Client: The target is a gluconate 2-dehydrogenase subunit 3 family protein from Cognatishimia.

Target sequence: MNRRDALLSFASGIAAATAFPVAAQVSIDRPLLDLVSDTILPEDALTPSASAIGAVDDVLEMVQSHQMLQQLMAFGLQWINQAAGVPFAHLPTEGREQLLKLAQDSDFNQVPGRFFHVLRVLLLEAYYAKPEALAGLPLNSAPQPEGYLPPWS

Starting minibinder: SKDVFKEVMKNGEGSVKLKKGYELEAFKKDGNFVIVLRHKDRAVVIIVPESQPDMAEYLIETLIAVHQ

Folding the sequences together gives this model.
């Protein structure tokens, strides 16, 4: 158990706080992570959202043995839930997208920016590993014409 | 590992085989590094600003580390 690692991850652009109680663990707010992930990769007519396809379960599995990544997720979610002055779930869709855009554009050496970019690349890898994600791809066209389509490149 | 992306991009584009069967290809486009990290039948495309090569290195290392 290493409380300093949790605090250092959270405080990349903030002065490090003193250690939390010895018994405390960093935990990931799963309902909030689902909502953030579903804002990044929403359901559409052909494909499920990130949480519905199982990509969020996969991201949690990917990070489960990596304490620093778990801390990044936990503190990134805390920032997400505080930054607009109301809980993320209380924002309309456009507000959620704007807040995530702010995180995306943040300094990568700060928690919001690192959280967003790490979460997104893990989600994209997990999502496009699922057969159900392929239903939304133009499979009757060139195998990899261009763009963001990672599974076939 | 930490310097692999810098070596790949030394001449503006490149590719390299990494540990454990990973392959990295990268090039510049429209002010960004475009990075394709492949392993087996999976690939991830990572797009980062050219001003942030340390982001690219961190994300590549993270994607490899989570599959160990």
């Amino acid at each position: 158990m290493n409380r300093r690692d949790a605090l250092l991850s959270f405080a990349s652009g903030i002065a490090a706080a003193t250690a939390f109680p010895v018994a405390a663990q960093v935990s990931i707010d799963r309902p909030l992570l689902d909502l953030v992930s579903d804002t990044i990769l929403p359901e559409d007519a052909l494909t499920p959202s990130a949480s519905a396809i199982g990509a969020v379960d996969d991201v949690l599995e990917m990070v489960q043995s990596h304490q620093m990544l778990q801390q990044l997720m936990a503190f990134g979610l805390q920032w997400i839930n505080q930054a607009a002055g109301v809980p993320f779930a209380h924002l309309p869709t456009e507000g959620r997208e704007q807040l995530l855009k702010l995180a995306q554009d943040s300094d990568f050496n700060q928690v919001p920016g690192r959280f967003f970019h790490v979460l997104r690349v893990l989600l994209l890898e997990a999502y496009y590993a699922k057969p159900e994600a392929l239903a939304g791809l133009p499979l009757n066209s060139a195998p990899q014409p261009e763009g963001y389509l990672p599974p076939w490149s | 590992s930490k310097d692999v992306f810098k070596e790949v991009m030394k001449n503006g584009e490149g590719s390299v085989k990494l540990k454990k069967g990973y392959e990295l290809e990268a090039f510049k486009k429209d002010g960004n590094f475009v990075i394709v990290l492949r392993h087996k039948d999976r690939a991830v495309v990572i797009i980062v600003p050219e001003s942030q090569p340390d982001m690219a290195e961190y994300l590549i290392e993270t994607l490899i580390a989570v599959h160990q």

Consultant: All structures and outcomes here are computed predictions, with no experiment behind them.

Client: What happens on changing the binder's leucine 59 to tyrosine?

Consultant: That is predicted to weaken binding. Leu59, on the binder's second helix, rests against target Phe108, His117, Val118 and Val121. Tyrosine gains a hydrogen bond to His117 but loses Phe108 and Val118, suggesting that a long, polar ring fits this largely nonpolar patch poorly.

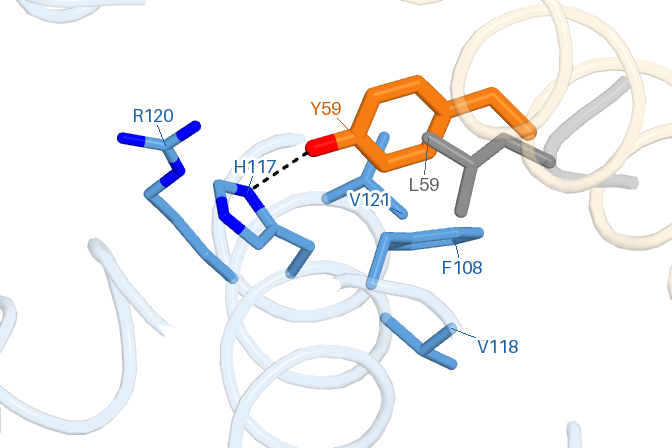
Leucine 59 to tyrosine, with the old side chain gray, the new one orange, and target residues including Phe108, His117 and Val121 blue. These views use one predicted model apiece and draw its polar contacts as dashes; some don't hold up in repeat predictions, and the text doesn't count them.

Client: And leucine 59 to phenylalanine, with alanine 65 to isoleucine?

Consultant: The pair is computed to be unfavorable. Ile65 adds contact with target His66, but Phe59 loses target Val118, and binder Val66 leaves target Leu122 as the pose shifts. Either substitution could be responsible.

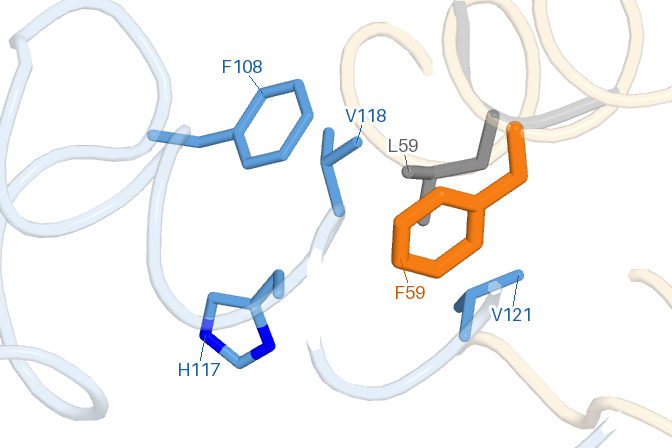
Leucine 59 to phenylalanine, beside target Phe108, His117, Val118 and Val121.

Client: What about alanine 43 to valine and tyrosine 58 to phenylalanine?

Consultant: Together they are expected to reduce affinity. Position 43, on the fourth strand, loses a faint contact with target Ser153, while Phe58 keeps tyrosine's target partners, Phe108, Arg114 and Val118. The binder moves, but these contacts offer no clear explanation.

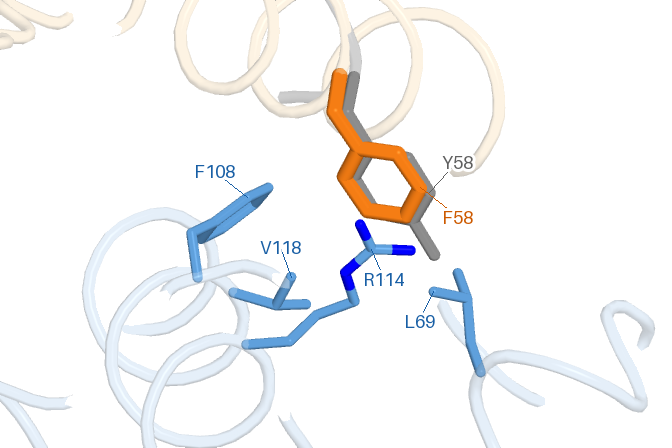
Tyrosine 58 to phenylalanine, near target Leu69, Phe108, Arg114 and Val118.

Client: How does leucine 63 to phenylalanine fare?

Consultant: It is predicted to be deleterious. Leu63, on the second helix, meets target Val121 and Glu125. Phenylalanine keeps only Glu125, and binder Val66 loses target Leu122, so the ring may be too bulky to let the helix settle.

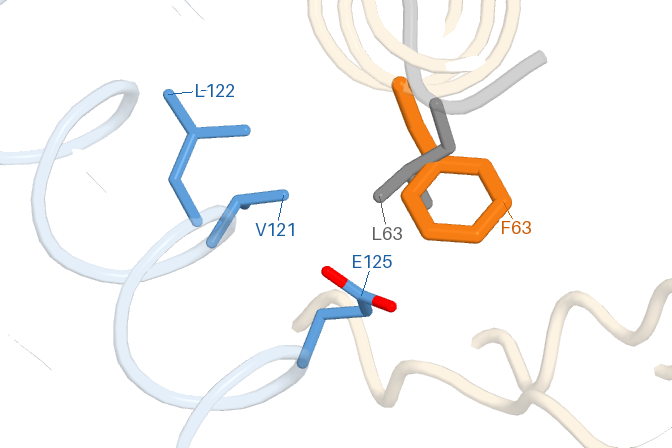
Leucine 63 to phenylalanine, with target Val121, Leu122 and Glu125.

Client: And alanine 65 to valine?

Consultant: That is predicted to be neutral. The backbone hydrogen bond to target His66 persists, and valine's extra contact with that residue brings no evident gain. The starting sequence remains the best design so far.

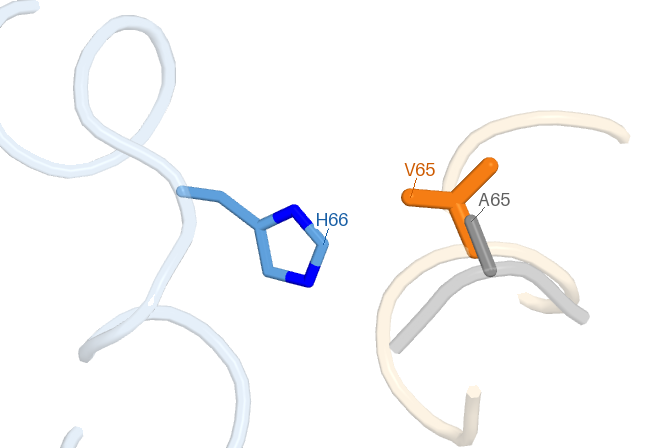
Alanine 65 to valine, next to target His66.

Client: What comes of lysine 29 to glutamate with tyrosine 58 to phenylalanine?

Consultant: This round is predicted to strengthen binding, and both substitutions carry forward. Position 29, on the second strand, has no lasting target contact either way, and Phe58 keeps the same partners. In the shifted pose, however, binder Arg42 hydrogen-bonds to the backbone of target Tyr128 and Ala129, and binder Leu37 meets target Glu125, although Leu59 and Leu63 give up some contacts. The new hydrogen bonds may explain the gain, but neither substitution can be credited alone.

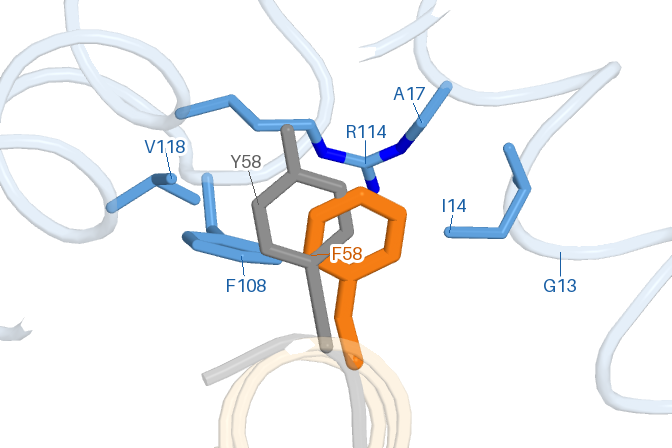
Tyrosine 58 to phenylalanine, with the old binder laid onto the new pose near target Phe108, Arg114 and Val118.

Client: From there, what about arginine 42 to aspartate and threonine 62 to tryptophan?

Consultant: They are expected to reduce affinity greatly, and no reliable bound arrangement emerges. Aspartate cannot donate Arg42's hydrogen bonds to the target backbone, and tryptophan may crowd the spot where Thr62 meets target Leu69. Both explanations are inferences.

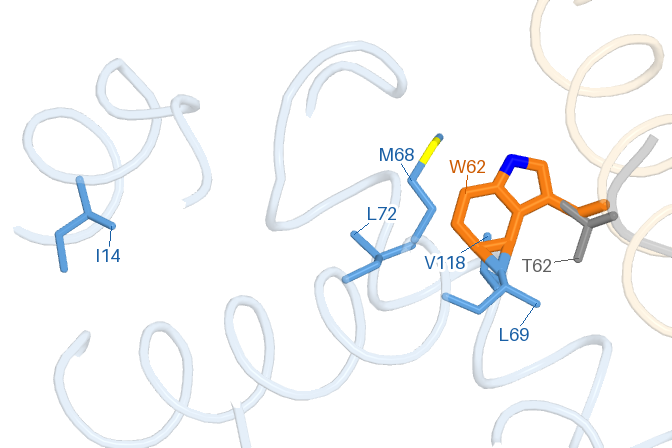
Threonine 62 to tryptophan, with target residues including Leu69 and Val118.

Client: And arginine 42 to glutamine, with valine 44 to alanine?

Consultant: That is computed to be strongly unfavorable. Both sit on the fourth strand. Gln42 only grazes target Tyr128, Ala129 and Leu134, without the hydrogen bonds, while position 44 trades marginal contacts with target Leu124 and Glu125 for one with Tyr148. Arginine's reach and charge probably matter, though the smaller Ala44 may contribute.

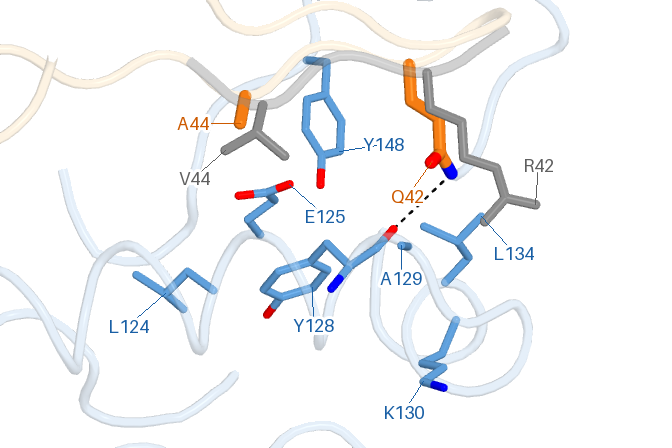
Arginine 42 to glutamine and valine 44 to alanine, near target Glu125, Tyr128, Ala129 and Tyr148.

Client: What does threonine 62 to valine do?

Consultant: It is expected to enhance affinity, and joins the best design so far. Val62, on the second helix, keeps target Leu69 and also reaches Val118. Replacing a hydroxyl with a methyl group barely changes the size, and likely suits these two nonpolar neighbors better.

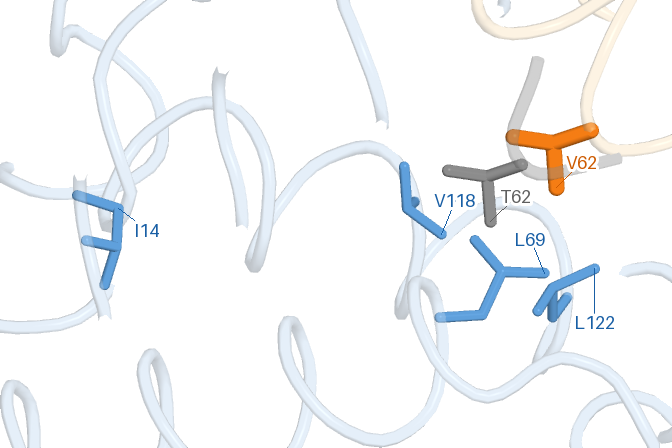
Threonine 62 to valine, among target Ile14, Leu69, Val118 and Leu122.

Client: How about alanine 65 to histidine?

Consultant: It is predicted to weaken binding. Histidine makes the same backbone hydrogen bond to target His66 and adds nothing else, so the contacts leave the decline unexplained.

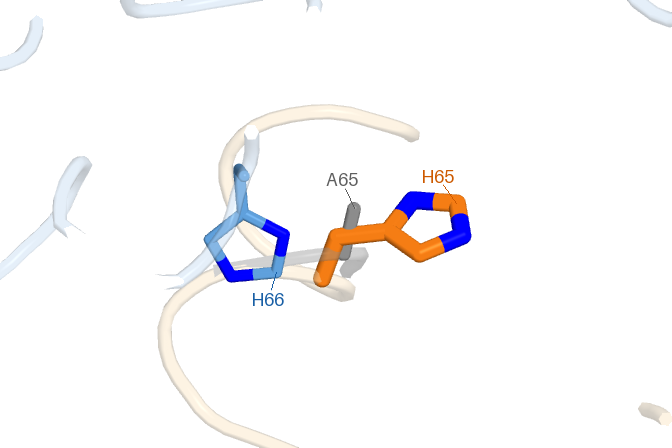
Alanine 65 to histidine, beside target His66.

Client: And aspartate 54 to tryptophan?

Consultant: That is computed to be unfavorable. Asp54, early in the second helix, only brushes target Phe108 and Asn109. Tryptophan lies against Phe108, but the binder shifts, and accommodating the large ring may cost more than the contact returns.

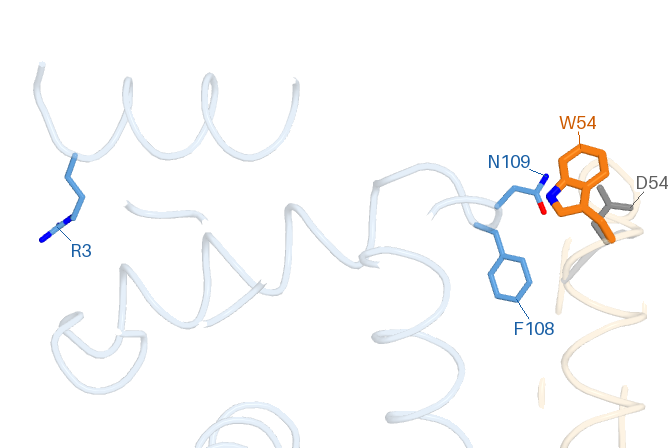
Aspartate 54 to tryptophan, with target Arg3, Phe108 and Asn109.

Client: What about isoleucine 46 to phenylalanine with leucine 59 to alanine?

Consultant: The combination is predicted to be deleterious. Both original residues touch target Val121, and neither replacement does. Phe46, on the fourth strand, instead meets target Leu124, Glu125 and Tyr148, and Ala59 also meets Tyr148. Binder Val62 loses target Leu69, and binder Val66 loses target Met62. New contacts apparently fail to make up for the helix's nonpolar ones.

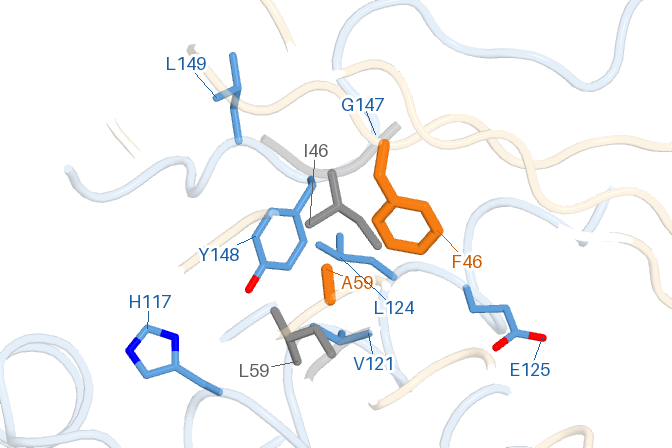
Isoleucine 46 to phenylalanine and leucine 59 to alanine, near target Val121, Leu124, Glu125 and Tyr148.

Client: And alanine 43 to serine, with phenylalanine 58 to leucine?

Consultant: They are expected to reduce affinity. Position 43 stays peripheral. Leu58 keeps target Arg114 and Val118 but loses Phe108, which binder Asp54 now meets, and binder Leu59 loses Val118. Contact between the aromatic rings may matter, though this round does not isolate it.

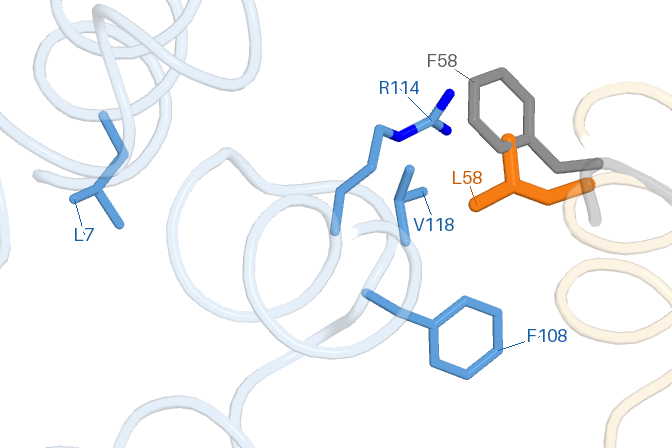
Phenylalanine 58 to leucine, beside target Phe108, Arg114 and Val118.

Client: How does glutamate 57 to phenylalanine turn out?

Consultant: It is predicted to be neutral and is not kept. Although position 57 lies on the second helix, neither side chain consistently touches the target, which may explain the tolerance.

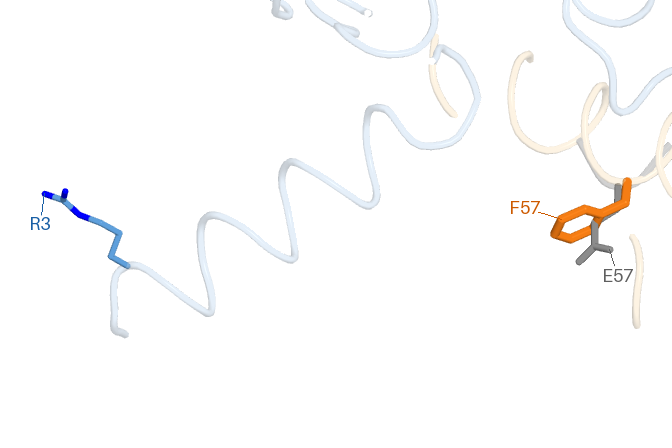
Glutamate 57 to phenylalanine, with target Arg3.

Client: And methionine 55 to proline?

Consultant: That is predicted to weaken binding severely. Met55 lies against target Phe108 and His117, whereas the proline variant cannot be placed with confidence. Proline lacks both the long side chain and a backbone amide hydrogen, so it may remove contacts and distort the second helix.

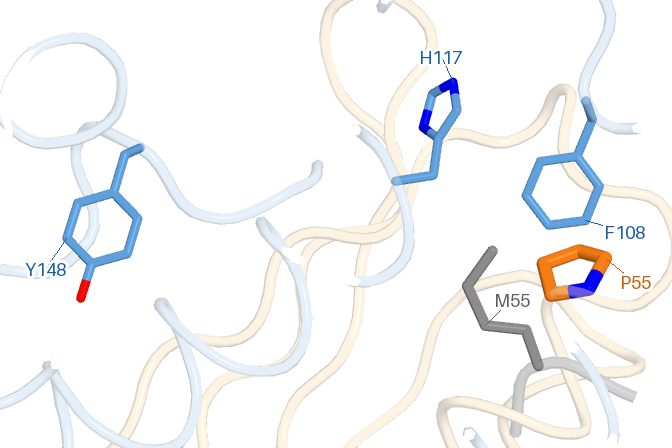
Methionine 55 to proline, near target Phe108, His117 and Tyr148.

Client: What about glutamate 57 to aspartate with leucine 59 to tryptophan?

Consultant: The pair is computed to be highly unfavorable. Position 57 stays off the interface. Trp59 adds target Phe108 and His117 to leucine's Val118 and Val121, but elsewhere on the binder Met55 loses target His117, Val62 loses target Leu69, and Arg42 loses its hydrogen bond to target Ala129. The bulky ring plausibly gains contacts by displacing others, though aspartate could also destabilize the helix.

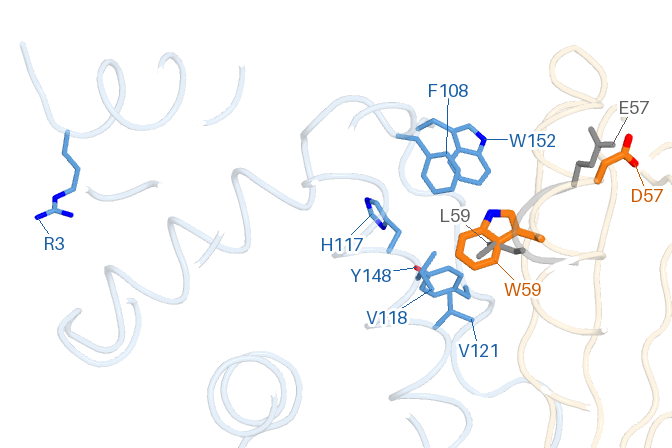
Leucine 59 to tryptophan and glutamate 57 to aspartate, with target residues including Phe108, His117, Val118 and Val121.

Client: Which design is best overall?

Consultant: The one combining lysine 29 to glutamate, tyrosine 58 to phenylalanine and threonine 62 to valine. Together they are expected to enhance affinity greatly over the start, and the interface is confidently predicted.

Final sequence: SKDVFKEVMKNGEGSVKLKKGYELEAFKEDGNFVIVLRHKDRAVVIIVPESQPDMAEFLIEVLIAVHQ

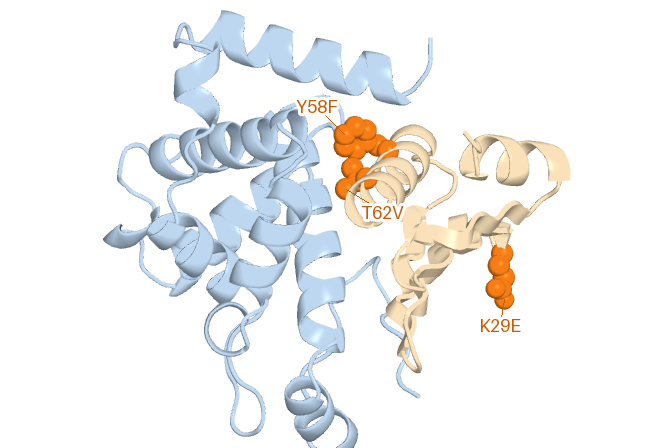
The final complex, with the target pale blue, the binder pale orange, and side chains that differ from the start as orange spheres.

Client: So what does this target want from a binder?

Consultant: The predictions favor a helix with a closely fitting nonpolar face. On the binder, that means flexible Met55 against target Phe108 and His117, and an aromatic ring at 58 against target Phe108, Arg114 and Val118. Compact, nonpolar Val62 bridges target Leu69 and Val118, and is the only gain traced to a single substitution. Aliphatic Ile46, Leu59 and Leu63 gather around target Val121, while Val66 meets target Met62.

They also favor polar anchors around that core: long, positive Arg42 reaching the backbone of target Tyr128 and Ala129, and His67 hydrogen-bonding to target Glu125, which binder Leu37 and Val44 also touch. Alanine suffices at 65, where the backbone bonds to target His66.

They argue against aromatic rings at binder positions 59 and 63, tryptophan at 54, histidine at 65 and proline at 55. Replacing Arg42, or putting a large ring at 46 or 62, also looks risky, though that evidence comes only from paired substitutions. A larger side chain is a poor trade here when its new contacts come at the expense of existing ones.